# Replacements in a nanobody against a tautomerase-like protein

The target is a tautomerase-like protein from Actinomycetes.

Target sequence: MPTITIDTPAPRPARRRAIAVRLTRWFADRGVDPAHVVIRFVDTGADTVFTGAVPVDALVRDADALPFASVTCCVGPDRDEWFRADLADEIAAALRVTEQTPFVHLEFRPTAPSLVYFARRGRLVRADQPGSPQKQGNQNR

Starting nanobody, numbered sequentially: QVQLQESGGGLVQAGGSLRLSCAVSGIIASDFFMYWYRQAPGKQRELVAIIATNGGTDYADSAKGRFTISRDNTKNTVYLQMDNLKPEDTAVYYCNALGPGKDYWGQGTQVTVSS

Backbone model:
């Protein structure tokens, strides 16, 4: 169950929807159930993210470009480096990262399906529990 | 063999209504995220509406309050009710079914809204 958390100054709702749909389709094309893709935006203001002891918002030069992003990708530990590189490229494209974007940070956190719980019929259950073959790695309801 | 067949497009005056249908065969529509997309001449294809496997819906800002996506599981058909149509709604409308490793598209139906 992939989870992508995007810490950035909040895009407008239409922009957030476009990014979420794009990334969800990217995962679906690679065999992930769209219902198992979680895209979360965290509205991240001034003086919240620092690099080199400088707030990243102070590095912004172009008000029309993506100012900055800090991205955390929780994906299954069985994903290889080619998958991660392709996902990083897709996220950069979806966020419209350009040469004018002074700071983008993306971190992959391998997360086994057995470490992910979701609500089913009012109970939290493991993502790898059956309603489907538990043997498909990160495919769960 | 999977087929998504759109119908119900046509010419309508501004302020009018149309109901698009997407007849689905070869798969069960409720197992898929079902989308309506549209593409106007010279523009990129854009999302219009979504109906999730659990029946939850969402809409692009341009469609909110005017368009309604729905699904009839007994007919395996997805609908887009379009009300208060505007000339800027003129486009080819596509039905799309998205699942794990599966991405099916219809051939599209033309909607033309005259001023």
């Amino acid at each position: 169950m992939p989870t992508i958390t995007i810490d950035t100054p909040a895009p407008r709702p239409a922009r957030r929807r476009a990014i979420a749909v794009r990334l969800t389709r990217w995962f679906a094309d690679r065999g992930v159930d769209p219902a198992h893709v979680v895209i979360r935006f965290v509205d991240t203001g001034a003086d919240t993210v620092f690099t080199g002891a400088v707030p990243v918002d102070a590095l912004v030069r172009d008000a029309d470009a993506l100012p900055f992003a800090s991205v955390t990708c929780c994906v299954g530990p069985d994903r290889d480096e080619w998958f991660r590189a392709d996902l990083a490229d897709e996220i950069a494209a979806a966020l419209r990262v350009t040469e004018q974007t002074p700071f983008v940070h993306l971190e992959f956190r391998p997360t086994a399906p057995s470490l992910v719980y979701f609500a089913r019929r009012g109970r939290l259950v493991r993502a790898d529990q059956p309603g489907s073959p538990q043997k498909q790695g990160n495919q769960n309801r | 063999q999977v087929q998504l067949q759109e119908s119900g497009g046509g010419l309508v005056q501004a302020g009018g209504s149309l109901r698009l249908s997407c007849a689905v065969s070869g798969i069960i529509a409720s197992d898929f995220f079902m989308y309506w997309y549209r593409q106007a001449p010279g523009k990129q294809r854009e999302l219009v509406a979504i109906i999730a496997t659990n029946g939850g819906t969402d809409y692009a800002d341009s469609a909110k309050g005017r368009f309604t996506i729905s699904r009839d599981n007994t007919k395996n058909t997805v609908y887009l009710q379009m009300d208060n149509l505007k000339p800027e709604d003129t486009a080819v409308y596509y039905c799309n079914a998205l699942g794990p490793g599966k991405d099916y598209w219809g051939q599209g139906t033309q909607v033309t809204v005259s001023s």

All structures and binding changes here are computational predictions, unconfirmed by measurement.

## D103N

Problem: Binder D103, in CDR3, forms a salt bridge with target R25 but lies near the target's negatively charged D29. With D103N, would predicted binding get stronger?

Solution: Yes, it is predicted to strengthen. N103 hydrogen-bonds to R25, so the neutral amide probably keeps a useful partner while escaping repulsion from D29. This becomes the working design.

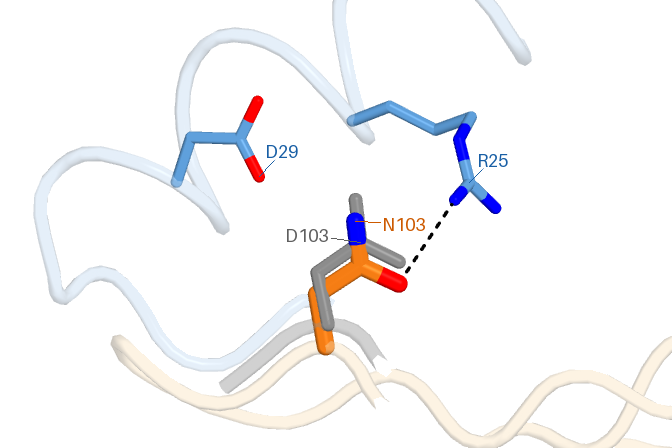
D103N beside target R25 and D29, with the old side chain gray, the new one orange and target residues blue. Dashes in these pictures mark polar contacts in a single prediction; the text follows the consensus of the predictions, so the two can differ.

## P100Q

Problem: Binder P100, in CDR3, rests against the target loop G31, V32 and D33. Assume P100Q is introduced. Is binding predicted to drop?

Solution: Yes, sharply, and no reliable pose emerges. Proline's ring may both fit this loop and stiffen CDR3, which flexible glutamine cannot do. P100 stays.

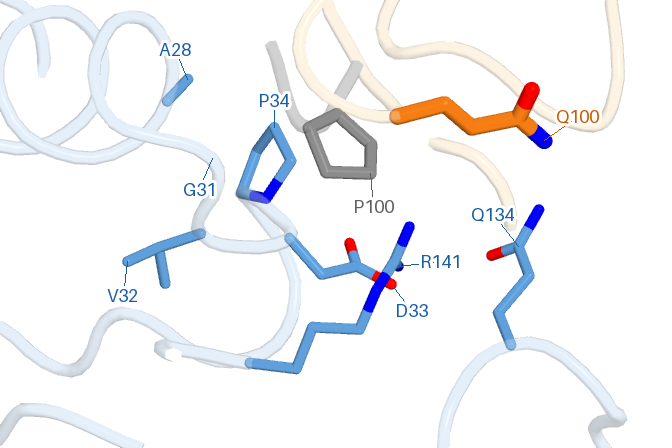
P100Q laid onto the earlier design's pose, near target G31, V32, D33 and P34.

## G101N

Problem: Binder G101, in CDR3, makes a backbone-to-backbone hydrogen bond with target A28. Predict the effect of G101N on complex formation.

Solution: Complex formation is predicted to be about unaffected. N101 keeps that bond, lies against target G31 and hydrogen-bonds to its backbone. These additions bring no clear gain, and the working design is unchanged.

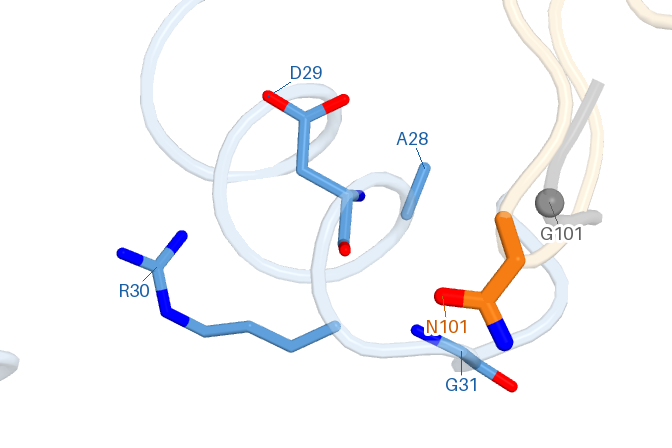
G101N with target A28, D29, R30 and G31.

## Y59F

Problem: Binder Y59, in CDR2, hydrogen-bonds through its backbone to target R17. Does predicted binding survive Y59F intact?

Solution: Yes, it is expected to stay about level. F59 makes the same backbone bond, which suggests the tyrosine hydroxyl is dispensable. The working design keeps Y59.

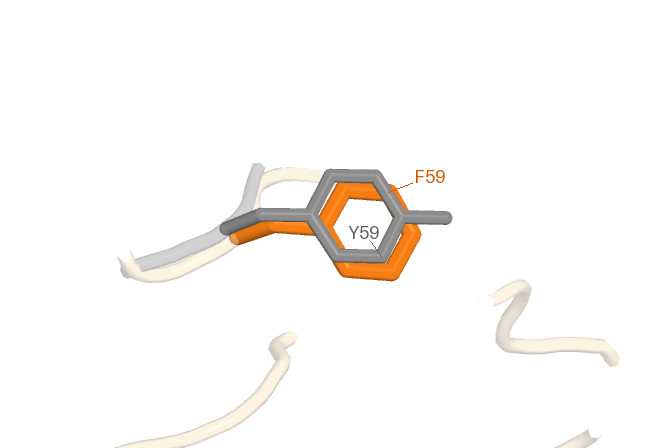
Y59F, with no target residue close enough to be drawn.

## L98V

Problem: Binder L98, in CDR3, nestles against target R25, A28 and P34. If the binder carried L98V, would predicted binding get stronger?

Solution: No, it is predicted to weaken greatly, with no dependable pose. Valine is also hydrophobic, but it is shorter and branches nearer the backbone, so it probably cannot fill the same space. L98 is retained.

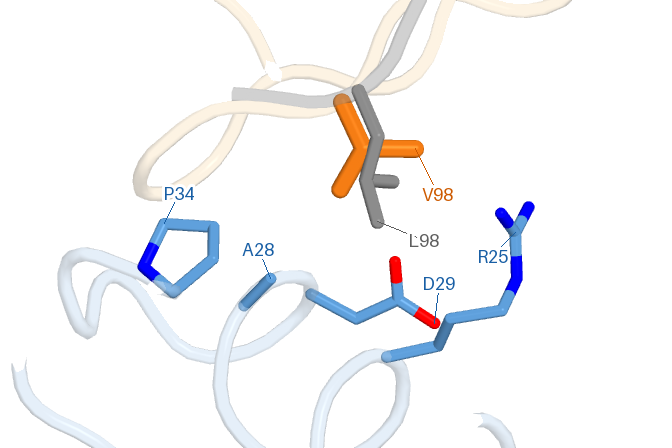
L98V with target R25, A28, D29 and P34.

## D58G

Problem: Binder D58, in CDR2, lies against target R17 and forms a salt bridge with it. Assuming D58G, is binding predicted to drop?

Solution: Yes, it is predicted to drop. G58 only grazes R17, and losing the carboxylate that pairs with the arginine is the likely cost. D58 stays.

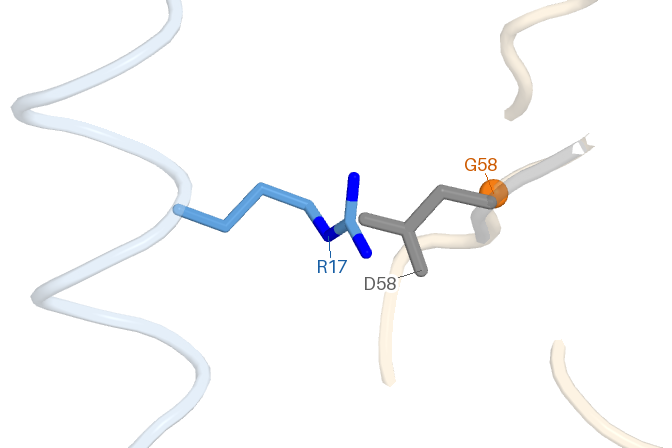
D58G with target R17.

## F33W/P100A

Problem: Binder F33, in CDR1, sits against target P34 and A35, while binder P100 covers target G31 to D33. Predict the effect of F33W/P100A on complex formation.

Solution: Complex formation is predicted to be strongly disfavoured, and the binder cannot be placed reliably. Tryptophan may crowd the site, or alanine may lack proline's fit and rigidity. Neither is tested alone, and both are dropped.

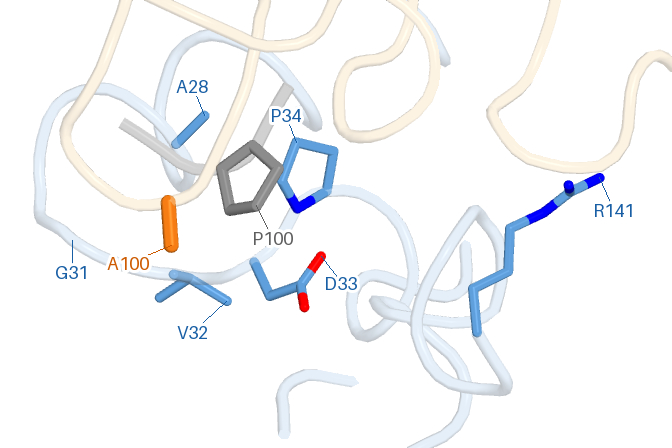
P100A near target G31, V32, D33 and P34.

## G99Y/G101D

Problem: In the binder's CDR3, G99 brushes target A28 and P34, and G101 bonds to the backbone of A28. Does predicted binding survive G99Y/G101D intact?

Solution: No, it is expected to weaken greatly, and no credible pose is found. Tyrosine may not fit at 99, or aspartate may be repelled by target D29. The pair cannot separate these causes and is discarded.

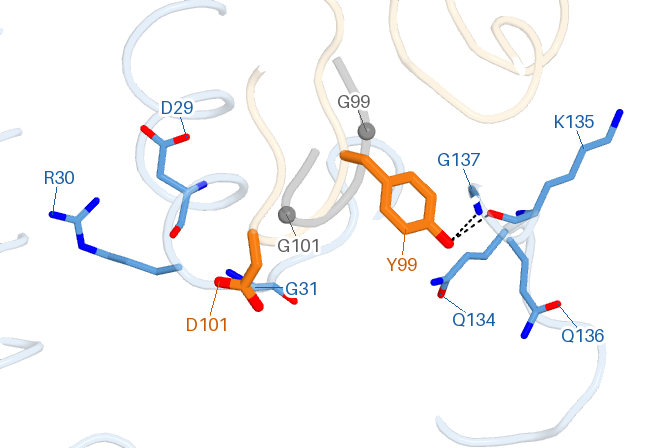
G99Y/G101D near target D29, R30, G31 and Q134 to G137.

## N96W

Problem: Binder N96, in CDR3, hydrogen-bonds to target R25. With N96W, would predicted binding get stronger?

Solution: No, predicted binding falls steeply, leaving the pose uncertain. Tryptophan lacks the amide oxygen that can accept a bond from arginine, and its bulk probably crowds R25. N96 remains.

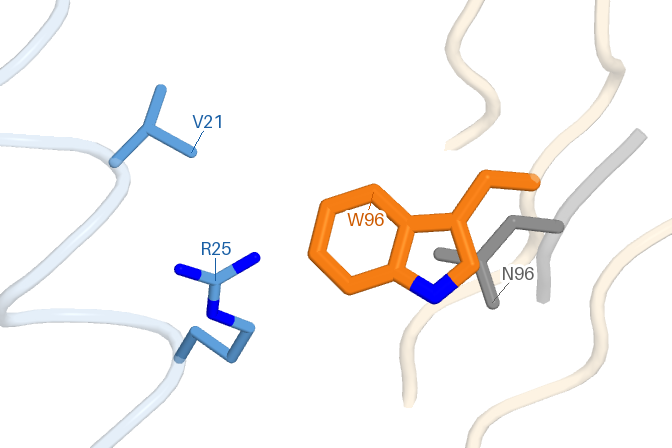
N96W with target V21 and R25.

## D58S/L98V

Problem: Binder D58 pairs with target R17, and binder L98 contacts target R25, A28 and P34. Assume D58S/L98V is introduced. Is binding predicted to drop?

Solution: Yes, by a large margin, with no reliable pose. L98V alone already does this, so the effect of serine at 58 cannot be read. Neither replacement is kept.

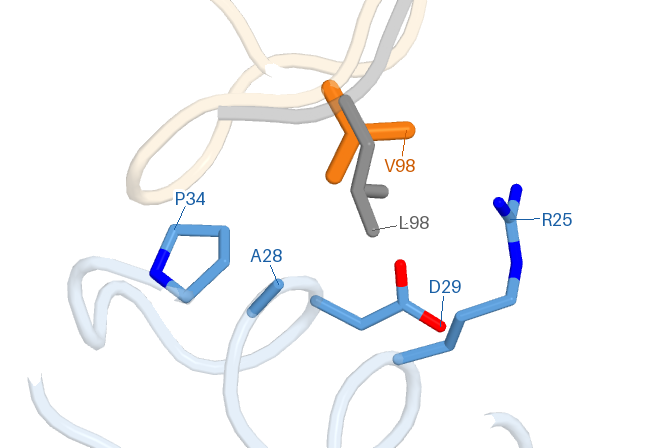
L98V with target R25, A28, D29 and P34.

## N103Y

Problem: Binder N103 hydrogen-bonds to target R25. Predict the effect of N103Y on complex formation.

Solution: Complex formation is predicted to be strongly disfavoured, and no trustworthy pose results. Tyrosine is neutral like asparagine, but its ring is probably too large for the spot beside target R25 and D29. N103 stays.

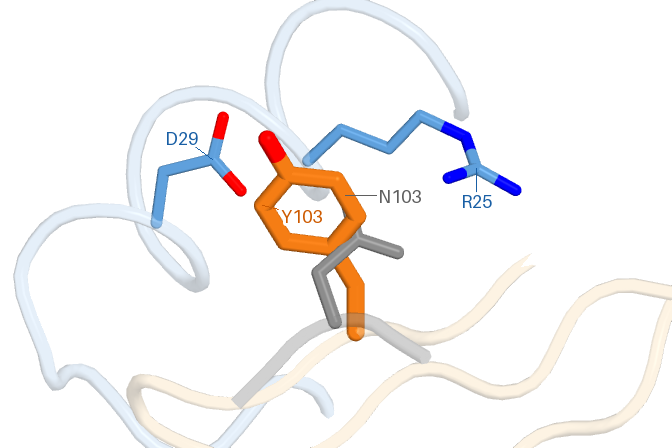
N103Y with target R25 and D29.

## G99I

Problem: Binder G99 makes only glancing contact with target A28 and P34. Does predicted binding survive G99I intact?

Solution: No, it is expected to weaken severely, with no settled pose. There may be no room for a side chain here, or CDR3 may need a backbone bend that glycine adopts most easily. G99 is retained.

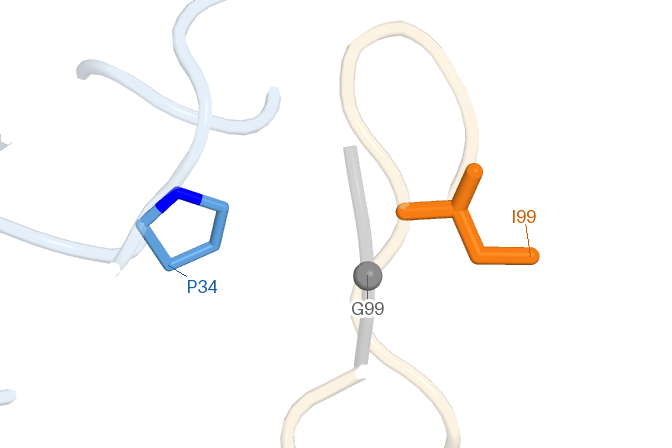
G99I with target P34.

## I50L/G101N

Problem: Binder I50, in CDR2, grazes target V21, and binder G101 bonds to the backbone of target A28. With I50L/G101N, would predicted binding get stronger?

Solution: Yes, it is predicted to strengthen. N101 keeps the A28 bond and again adds packing and a hydrogen bond at target G31. L50 has no lasting target contact, and binder D58 loses its packing against target R17.

Since G101N alone changes little, the gain seems to need I50L, by itself or in combination, though the contacts do not show why. Both replacements enter the working design.

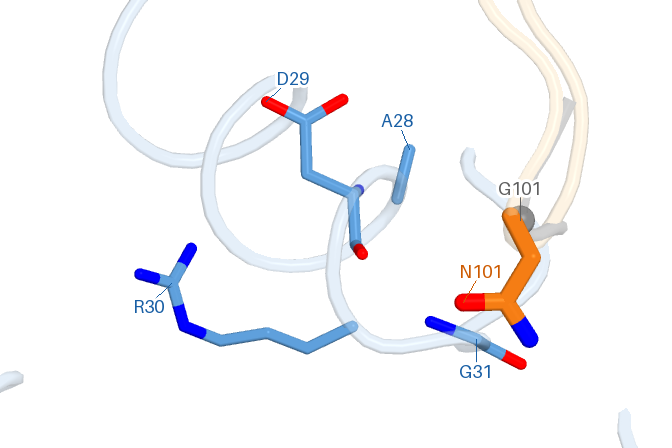
G101N with target A28, D29, R30 and G31.

## I28T

Problem: Binder I28, in CDR1, has no consistent contact with the target. Assuming I28T, is binding predicted to drop?

Solution: No, it is predicted to stay about level. T28 also makes no consistent contact, which may explain the tolerance. Binder D58 regains its packing against target R17 without clear benefit, and I28T is not carried forward.

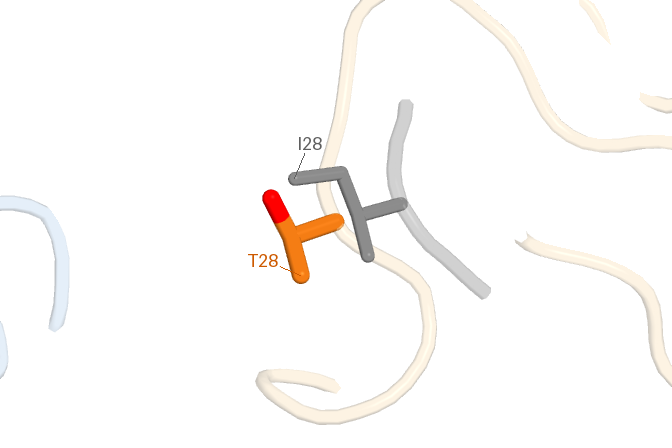
I28T, with no target residue close enough to be drawn.

## N54S

Problem: Binder N54, in CDR2, makes no sustained contact with the target. Predict the effect of N54S on complex formation.

Solution: Complex formation is predicted to be favoured. S54 makes no sustained contact either, and binder L98 stops packing against target P34, so the contacts leave the gain unexplained. N54S joins the working design.

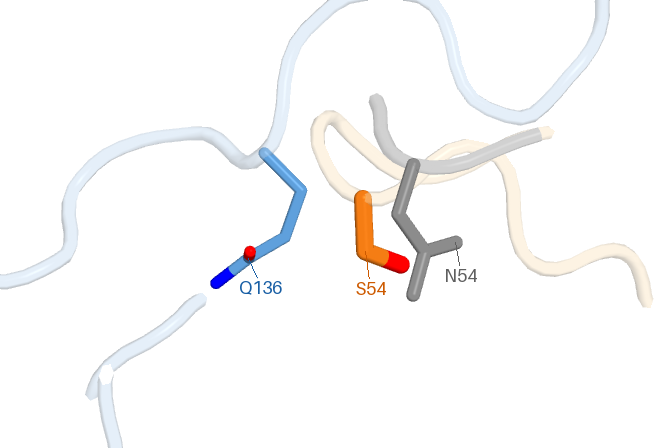
N54S with target Q136.

## Y59D/N103Y

Problem: The backbone of binder Y59 bonds to target R17, and binder N103 bonds to target R25. Does predicted binding survive Y59D/N103Y intact?

Solution: No, it is expected to weaken greatly, with no dependable pose. N103Y does the same alone in an earlier working design and is probably sufficient here, leaving Y59D unjudged. Both are set aside.

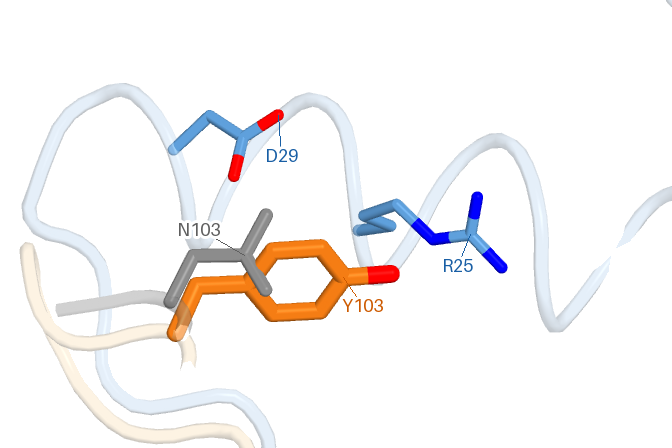
N103Y with target R25 and D29.

## G99V

Problem: Binder G99 lightly touches target A28 and P34. If the binder carried G99V, would predicted binding get stronger?

Solution: No, it is predicted to become far weaker, and the pose is uncertain. Valine fares like isoleucine despite being smaller, again suggesting a need for glycine's size or flexibility. G99 stays.

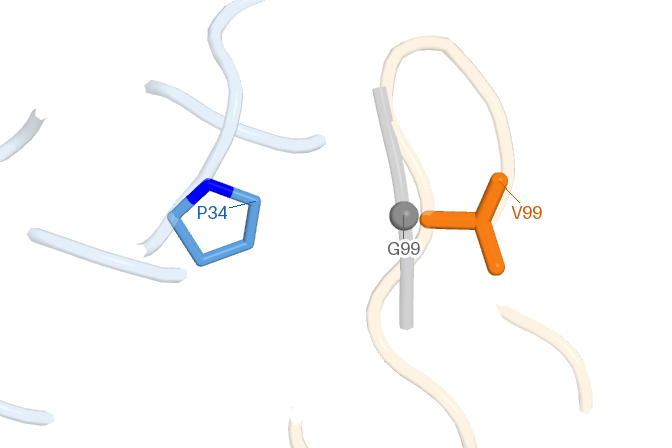
G99V with target P34.

## The final design

The best design carries I50L/N54S/G101N/D103N. It is predicted to bind far better than the starting nanobody, with moderate confidence in the modelled interface.

Final sequence: QVQLQESGGGLVQAGGSLRLSCAVSGIIASDFFMYWYRQAPGKQRELVALIATSGGTDYADSAKGRFTISRDNTKNTVYLQMDNLKPEDTAVYYCNALGPNKNYWGQGTQVTVSS

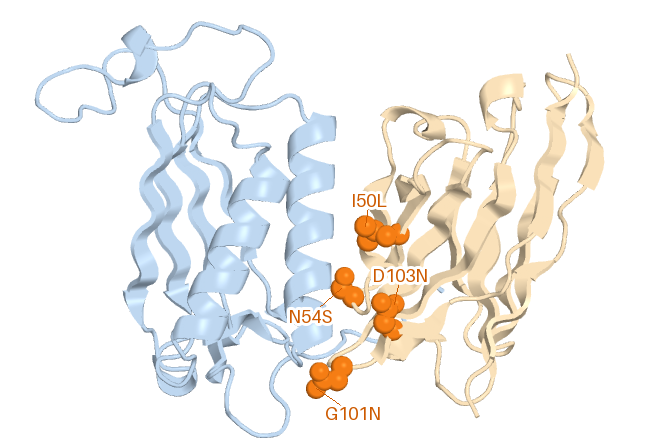
The whole final complex, with the target pale blue, the binder pale orange and side chains that differ from the start as orange spheres.

## What this target wants from a binder

The predictions favour an acidic partner for target R17. Binder D58 supplies one, and framework D61 forms a second salt bridge. Binder L47 packs against the same arginine, while position 59 bonds to it through the backbone and accepts tyrosine or phenylalanine. Binder K64 puts a like charge nearby but is untested.

At target R25, they favour compact, neutral hydrogen-bond partners, binder N96 and N103, probably because large rings fit poorly and an acid at 103 also meets target D29.

Along target A28 to A35, they favour close shape matching: binder L98 against R25 and A28, P100 against G31 to D33, and glycine between them at 99. Binder F33 covers P34 and A35, though it is never varied alone. Binder N101 bonds to the backbones of A28 and G31 and helps only alongside L50. Both L50 and S54 belong to the favoured design without steady target contacts.

The predictions argue against removing the acid at binder position 58, shortening L98, replacing G99 or P100, and placing bulky aromatics at 96 or 103.